# Designing an antibody Fv against a DNA primase domain protein

The target is a DNA primase/nucleoside triphosphatase C-terminal domain-containing protein.

Target sequence: MVDEFIRNKIVKSPGAVLSQNEVYEKYKKFCCEQNEKAETKIWFGRKMNIFGFSSKQISKNERIYFDFLVAD

Starting Fv, numbered sequentially along each chain: VH: QVQLKESGPGLVAPSQSLSITCTVSGFSLSEYPVSWIRQPPGKGLEWLGVIDMVGDTDYNSAFLSRLSISKDNSKSQVFLKMNSLQTDDTAIYYCVRLDDEFLAVWGAGTTVTVSS VL: DVLMTQTPLSLPVSLGDQASISCRSSQSLDLGGLPAFLEWYLQKPGQSPQLLIYKASNRASGVPDRFSGSGSGTDFTLKINRVEAEDLGLYYCFQGLHPPPTFGGGTKLEIK

Co-folded model of the target and the binder:
């Protein structure tokens, strides 16, 4: 489902910034709409990184993504 | 110099709990995930679980009910706890640092024997 | 769980031989236009495993060019051009793409 989420919802947008939590919640919503089980946040983050969408840690419990938006 | 060192009990009786401490040096646990992997005697490797930079965990479903991973960044320690040990839990237990999602740096491992 | 099947289980060789190890996964490890997410590890006698190959064909830092990986989908091969004594040990393929991560059963490279 992460690969499908990327294909259907991720829109490359140089300079955009999104929190990891916000992106993960949208991923879970996408999985729910597809009647599929979402992967855990760790596995979501791992697959996002494998597909070239890396996040950066900006505080103890906060990570952000760069250069994309999530379509509604 | 990056190192991971496991410290465990050696011998544990069946039905008891296992606790292993992984002490890391040369890097911060806030920068790298750490996985636990075990190797039963004469058998292959088994992935147990992972703890990420922010403390979130994921476990192999085969161990989910009895496995817990935690860490203390200030002590540079990662902890593995496994309940309800049986003799087939005898293995070498490794902690492993992940670099870019790869099992890049392994500890030397600690042998745990489950025997009455 | 993704089953990783390695063949052979034991591979006796003479020094200088070419060695070839096969790994087959029960699910595709392809990443839609990216190299397959398949890794190879070597465990030398008395040591921890070490990364040899990542993304099917990329050698890890410090790994000699006599090691090469190939394959895609469900079929993967590790080749050693001219086996040296330091290459002896247990070889594992590994997939970390589909939870839970799983290893192959191992291939023992040994002197015949």
């Amino acid at each position: 489902m992460v690969d499908e989420f990327i294909r259907n919802k991720i829109v490359k947008s140089p300079g955009a910034v999104l929190s990891q939590n916000e992106v993960y919640e949208k991923y879970k919503k996408f999985c729910c709409e597809q009647n599929e089980k979402a992967e855990t946040k760790i596995w979501f983050g791992r697959k996002m990184n494998i597909f070239g969408f890396s996040s950066k840690q900006i505080s103890k419990n906060e990570r952000i993504y760069f250069d994309f938006l999530v379509a509604d | 110099q990056v190192q991971l060192k496991e410290s465990g009990p050696g011998l544990v009786a069946p039905s008891q709990s296992l606790s292993i401490t992984c002490t890391v040096s040369g890097f911060s646990l806030s920068e790298y995930p750490v996985s636990w992997i075990r190797q039963p005697p004469g058998k292959g490797l088994e992935w147990l679980g992972v703890i990420d930079m922010v403390g979130d965990t994921d476990y192999n479903s085969a161990f989910l009910s009895r496995l817990s991973i935690s860490k203390d960044n200030s002590k540079s320690q990662v902890f593995l706890k496994m309940n309800s040990l049986q003799t087939d839990d005898t293995a070498i237990y490794y902690c492993v640092r992940l670099d870019d999602e790869f099992l890049a740096v392994w500890g030397a491992g600690t042998t745990v024997t489950v025997s009455s | 769980d993704v089953l990783m099947t390695q063949t052979p289980l034991s591979l006796p060789v003479s020094l200088g031989d070419q060695a070839s190890i096969s790994c087959r996964s029960s699910q595709s490890l392809d990443l839609g236009g990216l190299p397959a997410f398949l890794e190879w590890y070597l465990q030398k006698p008395g040591q921890s495993p070490q990364l040899l190959i990542y993304k099917a064909s990329n050698r890890a830092s410090g790994v000699p060019d006599r090691f090469s990986g190939s394959g895609s989908g469900t079929d993967f091969t590790l080749k050693i051009n001219r086996v040296e004594a330091e290459d002896l040990g247990l070889y594992y393929c590994f997939q970390g793409l589909h939870p839970p991560p799983t290893f192959g059963g191992g291939t023992k490279l040994e002197i015949k």

All structures and binding effects described here are computed predictions, not experimental measurements.

## Around target I42 and W43

Design 1 combines heavy-chain D58Y with light-chain F37Y+G96V+P101L. Heavy-chain D58 hydrogen-bonds to target W43. Light-chain F37 rests on target I50, light-chain P101 on target W43, and light-chain G96 grazes target W43 and R46. What do four larger side chains do here?

Result: The set is predicted to be severely damaging, and no reliable binding pose emerges. Crowding around target W43 is plausible, but no single change can be blamed.

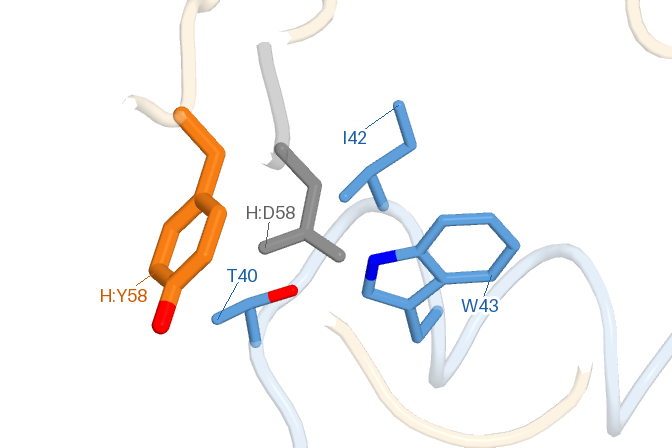
Heavy-chain D58Y near target T40, I42 and W43, with the old side chain gray, the new one orange and target residues blue. Here and below, any dashes link polar atoms that lie close in one sampled model; the text follows the consensus of the predictions, so the two can differ.

Design 2 makes heavy-chain D52F+D56F+T57L and light-chain F37Q. Both aspartates lie against target I42, the threonine brushes it, and the phenylalanine contacts target I50. How does redistributing hydrophobic side chains between these isoleucines fare?

Result: Predicted affinity falls sharply, and the complex cannot be modelled with confidence. The new rings may not fit, or target I50 may miss its aromatic partner.

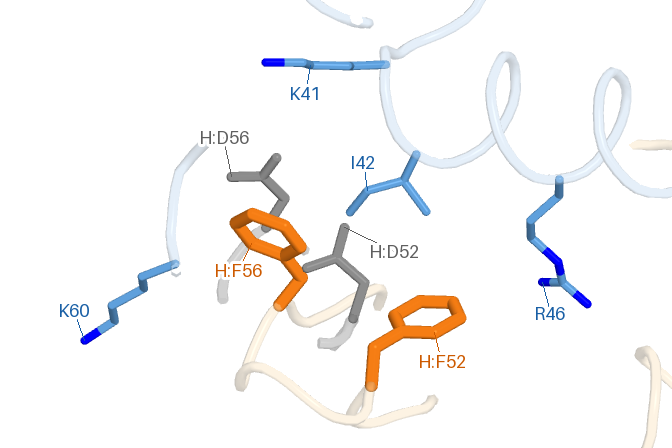
Heavy-chain D52F+D56F near target K41, I42, R46 and K60.

Design 3 is heavy-chain D58P alone. What happens when proline replaces the aspartate that hydrogen-bonds to target W43?

Result: The predicted effect is strongly negative, with no dependable pose. Proline lacks a polar side chain and restricts the backbone, and either property could be responsible.

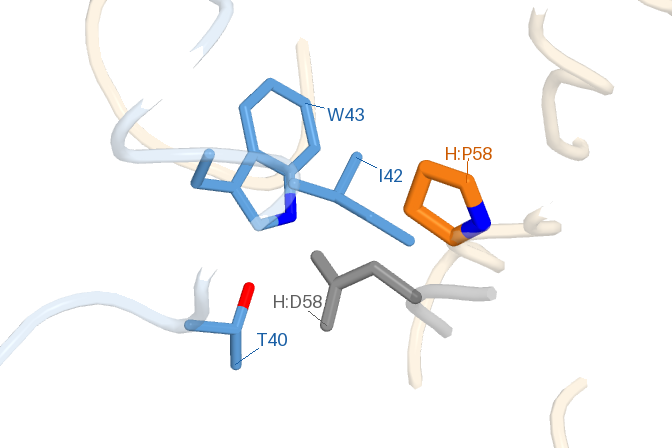
Heavy-chain D58P near target T40, I42 and W43.

## The target helix from R46 to F51

Design 4, again built on the starting Fv, joins heavy-chain E101L to light-chain G96E+L97F+P101G. The backbone of heavy-chain E101 hydrogen-bonds to target R46, and light-chain L97 meets target K47 through packing and a backbone hydrogen bond. The glycine grazes target W43 and R46, and the proline leans on target W43. How does the interface respond?

Result: The combination is predicted to be highly deleterious. Without a trustworthy pose, contacts cannot explain why.

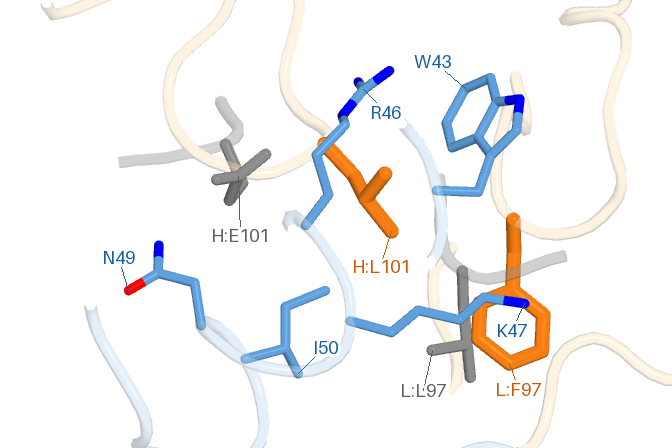
Heavy-chain E101L and light-chain L97F near target W43, R46, K47, N49 and I50.

Design 5 pairs heavy-chain S30V with light-chain L31I. The serine only skims target Q57, while the leucine sits against target F51. Do these modest changes matter?

Result: They are predicted to be neutral, so the starting Fv remains the running best. The valine skims target Q57 and R63, and the isoleucine contacts target K47 and F51, apparently filling the leucine's role.

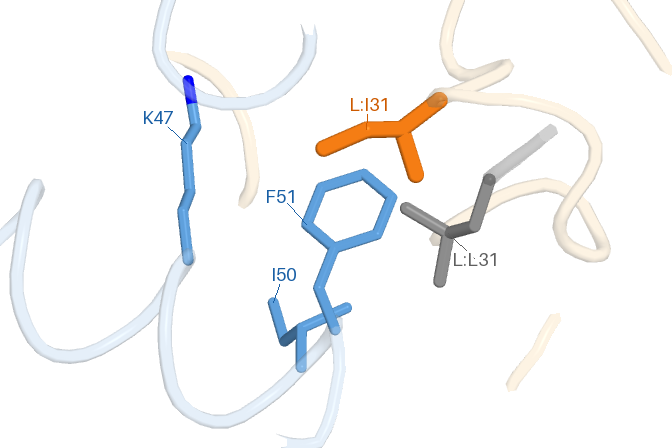
Light-chain L31I near target K47, I50 and F51.

Design 6 is heavy-chain E101Y. What does an aromatic ring do at a position whose backbone hydrogen-bonds to target R46?

Result: Predicted affinity falls, and the pose becomes uncertain. A backbone bond needs no particular side chain, so the ring's bulk may be the problem.

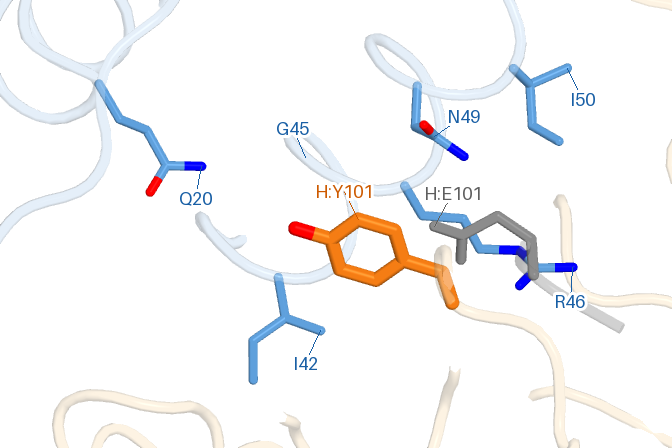
Heavy-chain E101Y near target G45, R46, N49 and I50.

Design 7 combines heavy-chain S30T+E101K with light-chain G96E+P101L. The serine skims target Q57, and the glutamate's backbone bonds to target R46. The glycine lightly touches target W43 and R46, and the proline rests on target W43. What follows from rearranging the charges?

Result: The set is predicted to be advantageous and becomes the running best. Light-chain E96 forms a salt bridge with target R46, while light-chain L101 keeps the contact with target W43. Heavy-chain K101 has no lasting contact, and heavy-chain T30 grazes target Q57 and R63. Elsewhere, heavy-chain V50 now reaches target W43, and light-chain L31 reaches target D3 and K47.

The salt bridge is an appealing explanation, but it is not isolated. Both light-chain changes also appear in earlier losing sets, so their company seems to matter.

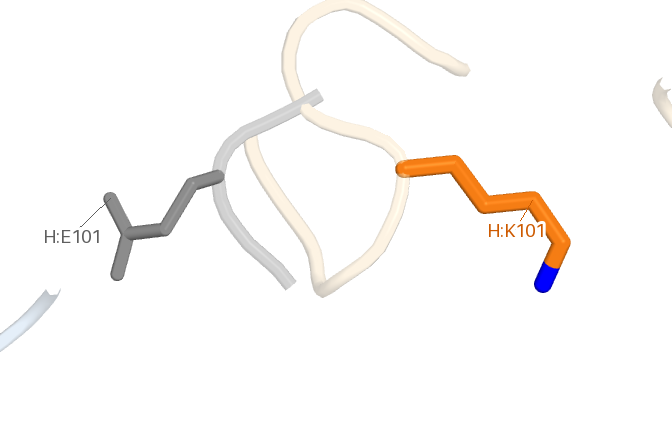
Heavy-chain E101K, with the old binder laid onto the new pose and no target residue close enough to draw.

## The loops facing target R46 and R63

Design 8 makes heavy-chain M53Y+D99Y. The methionine brushes target Q57 and R63, and the aspartate's backbone hydrogen-bonds to target R46. How do two tyrosines compare?

Result: The predicted effect is negative. Heavy-chain Y53 lies against target R63, but heavy-chain Y99 loses the hydrogen bond and only grazes target R46 and N49. Heavy-chain V50 and F102 part from target W43, and heavy-chain V54 from target N61, suggesting that the added bulk shifts the loops.

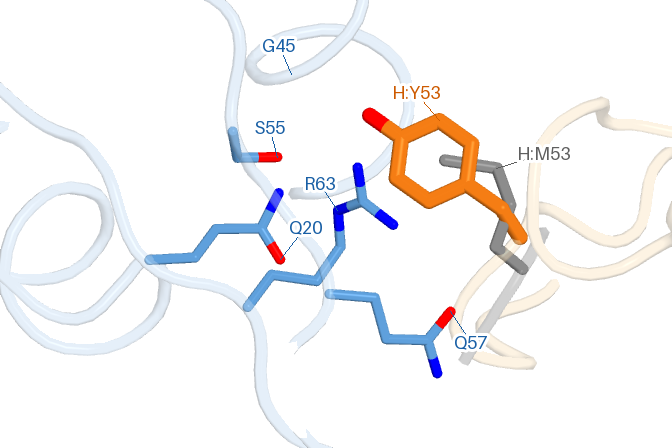
Heavy-chain M53Y near target S55, Q57 and R63.

Design 9 is heavy-chain P33Y. The proline has no consistent contact with the target. What does a tyrosine do in its place?

Result: Predicted affinity rises, and the change joins the running best. The tyrosine packs against target I42 and R46 and hydrogen-bonds to their backbones, probably because it spans a gap that proline cannot. Nearby, heavy-chain T30 settles against target Q57 and bonds through its backbone to target R63, which also gains a salt bridge from heavy-chain E31. These gains appear to outweigh the lost contacts of heavy-chain V50 with target I42 and of heavy-chain F102 with target W43 and R46.

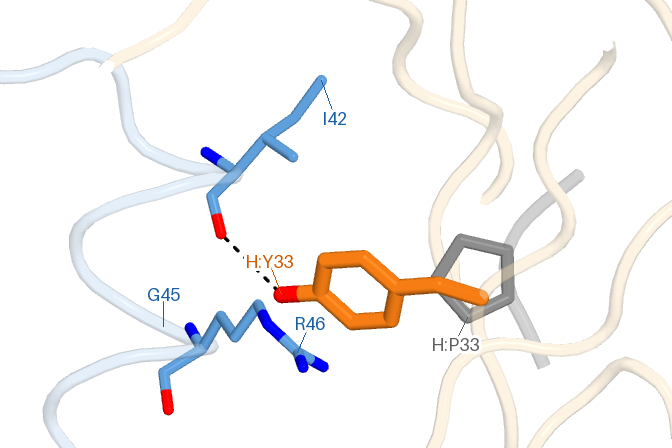
Heavy-chain P33Y near target I42, G45 and R46.

Design 10 joins heavy-chain Y33P+L98P to light-chain E96I+L97I. The tyrosine holds target I42 and R46, and that arginine also touches heavy-chain L98 and pairs with light-chain E96. The backbone of light-chain L97 bonds to target K47. Can prolines and isoleucines serve here?

Result: The set is predicted to be severely damaging. Neither proline keeps a steady contact, and heavy-chain T30 and E31 lose their recent gains, although heavy-chain V50 regains target I42. Light-chain I96 offers target R46 a backbone hydrogen bond instead of a salt bridge, and light-chain I97 merely rests on target K47. Stripping several partners from target R46 is a likely cause.

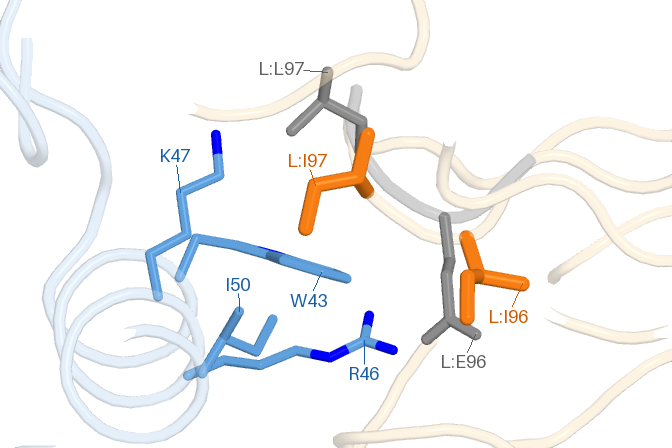
Light-chain E96I+L97I near target W43, R46, K47 and I50.

Design 11 makes heavy-chain L98M+D100A. The leucine contacts target R46, and the aspartate target N49. What comes of a more flexible side chain and one less charge?

Result: The pair is predicted to be beneficial and is carried forward. The methionine touches target W43 as well as R46, and the alanine touches target I50 as well as N49. A closer nonpolar fit may explain the gain, though the two contributions cannot be separated.

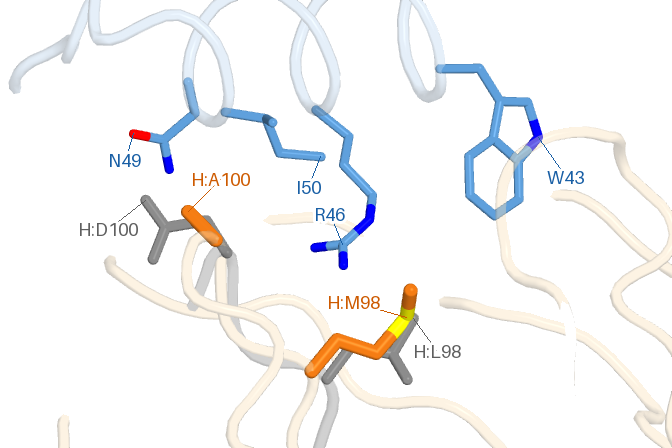
Heavy-chain L98M+D100A near target W43, R46, N49 and I50.

## The helix and its flanks

Design 12 combines heavy-chain D52E+D56E+T57G with light-chain L97F. The aspartates contact target I42, the threonine grazes it, and the leucine's backbone bonds to target K47. How do longer acids, a glycine and a ring fare?

Result: Predicted affinity falls steeply. The changed positions keep their contacts, and the phenylalanine even adds packing against target K47. However, heavy-chain M98 loses target W43, and heavy-chain A100 loses target N49 and I50, so the cost may arise away from the changes themselves.

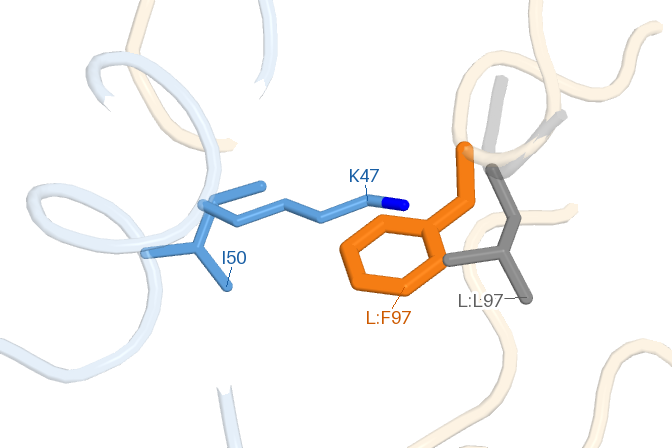
Light-chain L97F near target K47 and I50.

Design 13 makes heavy-chain T30L+M98D and light-chain L31K+L34F. The threonine engages target Q57 and R63, and the methionine target W43 and R46. Both leucines touch target F51, with light-chain L31 also meeting target D3 and K47. Does trading packing for complementary charge pay?

Result: The predicted effect is strongly negative. Heavy-chain D98 forms a salt bridge with target R46 but leaves target W43, and light-chain K31 retains only target D3. Heavy-chain L30 keeps just its backbone bond to target R63, while light-chain F34 stays on target F51. Heavy-chain A100 gains target R46, but it and heavy-chain F102 lose target I50, and heavy-chain D99 loses its bond to target R46. The new charge pairing apparently cannot repay these losses.

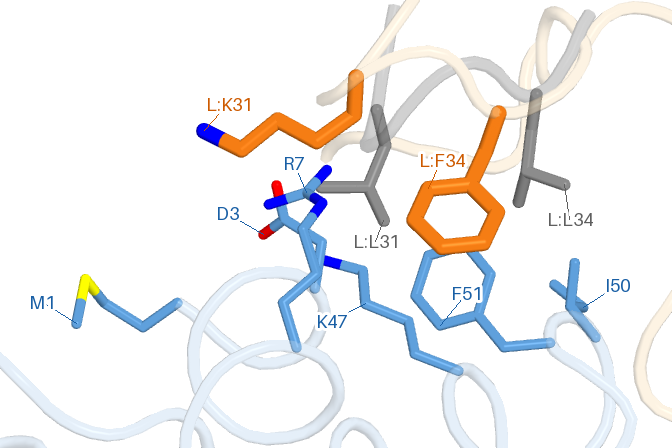
Light-chain L31K+L34F near target D3, K47, I50 and F51.

Design 14 is heavy-chain M53Q. The methionine lies against target R63. Does a polar side chain of similar length make a difference?

Result: The change is predicted to be neutral and is not kept. Glutamine makes the same contact, so a hydrophobic residue seems unnecessary here.

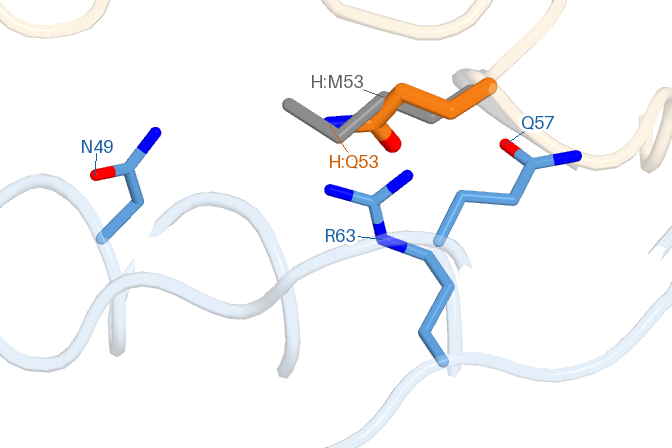
Heavy-chain M53Q near target N49, Q57 and R63.

Design 15 is heavy-chain A100H. The alanine touches target N49 and I50. What happens when it grows into a histidine?

Result: It is predicted to be tolerated, without clear gain, and the running best keeps alanine. Histidine contacts the same residues, suggesting spare room at this position.

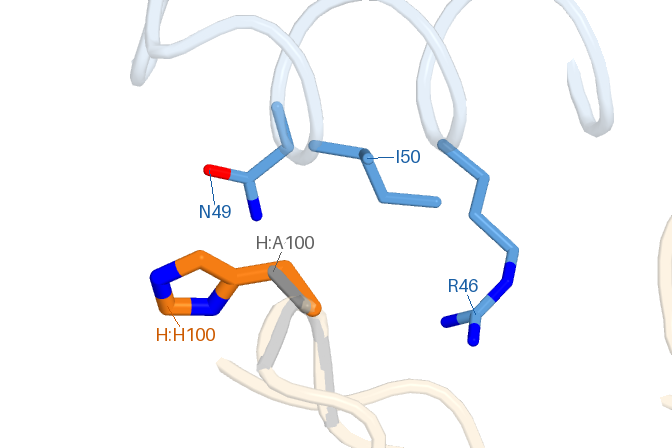
Heavy-chain A100H near target R46, N49 and I50.

Design 16 makes heavy-chain E31D+Y33F. The glutamate forms a salt bridge with target R63, and the tyrosine both packs against and hydrogen-bonds to target I42 and R46. How do their closest chemical relatives perform?

Result: The pair is predicted to be deleterious. The shorter aspartate has no stable contact, and phenylalanine, lacking the hydroxyl, keeps the packing without the hydrogen bonds. Either loss could account for the decline.

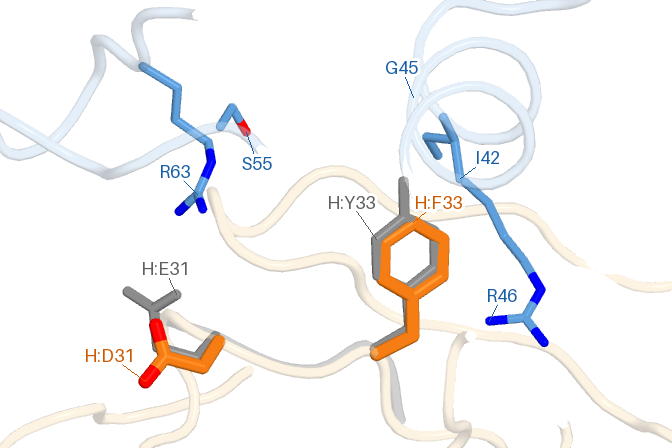
Heavy-chain E31D+Y33F near target I42, G45, R46 and R63.

## The whole interface

The overall best is design 11, carrying heavy-chain S30T+P33Y+L98M+D100A+E101K and light-chain G96E+P101L. Its predicted binding is far better than the starting Fv's, and its interface is modelled with confidence.

Final sequence: VH: QVQLKESGPGLVAPSQSLSITCTVSGFSLTEYYVSWIRQPPGKGLEWLGVIDMVGDTDYNSAFLSRLSISKDNSKSQVFLKMNSLQTDDTAIYYCVRMDAKFLAVWGAGTTVTVSS VL: DVLMTQTPLSLPVSLGDQASISCRSSQSLDLGGLPAFLEWYLQKPGQSPQLLIYKASNRASGVPDRFSGSGSGTDFTLKINRVEAEDLGLYYCFQELHPPLTFGGGTKLEIK

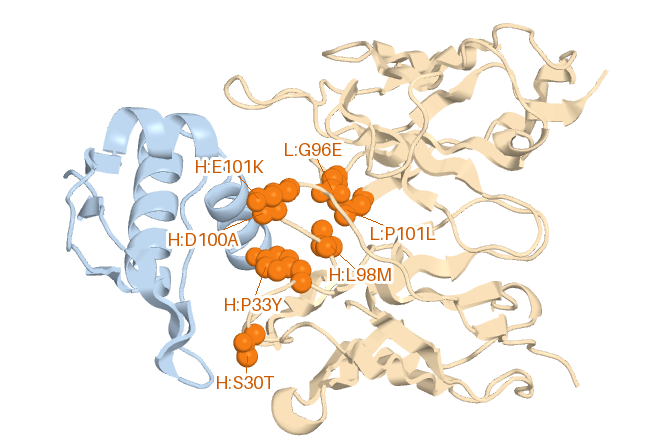
The final complex, with the target pale blue, the binder pale orange and side chains that differ from the start as orange spheres.

The predictions favor a binder that surrounds target R46 with varied partners: an acid at light-chain 96, a flexible nonpolar residue at heavy-chain 98, the backbone of heavy-chain D99, and tyrosine at heavy-chain 33. That tyrosine, which also covers target I42, is the only change predicted to help when made alone.

At target W43, the favored arrangement keeps the hydrogen bond from heavy-chain D58 amid nonpolar heavy-chain W47, V50 and M98 and light-chain P99 and L101. Target I50 and F51 suit hydrophobic partners, including light-chain L31, L34 and F37, while target R63 pairs with an acid long enough to reach it, heavy-chain E31. There is latitude for glutamine at heavy-chain 53 and histidine at heavy-chain 100.

The predictions disfavor proline at heavy-chain 58 and tyrosine at heavy-chain 101. Less certainly, because the evidence comes from combined changes, they also disfavor enlarging heavy-chain D52 and D56, replacing light-chain L97, and giving up nonpolar packing for extra charge.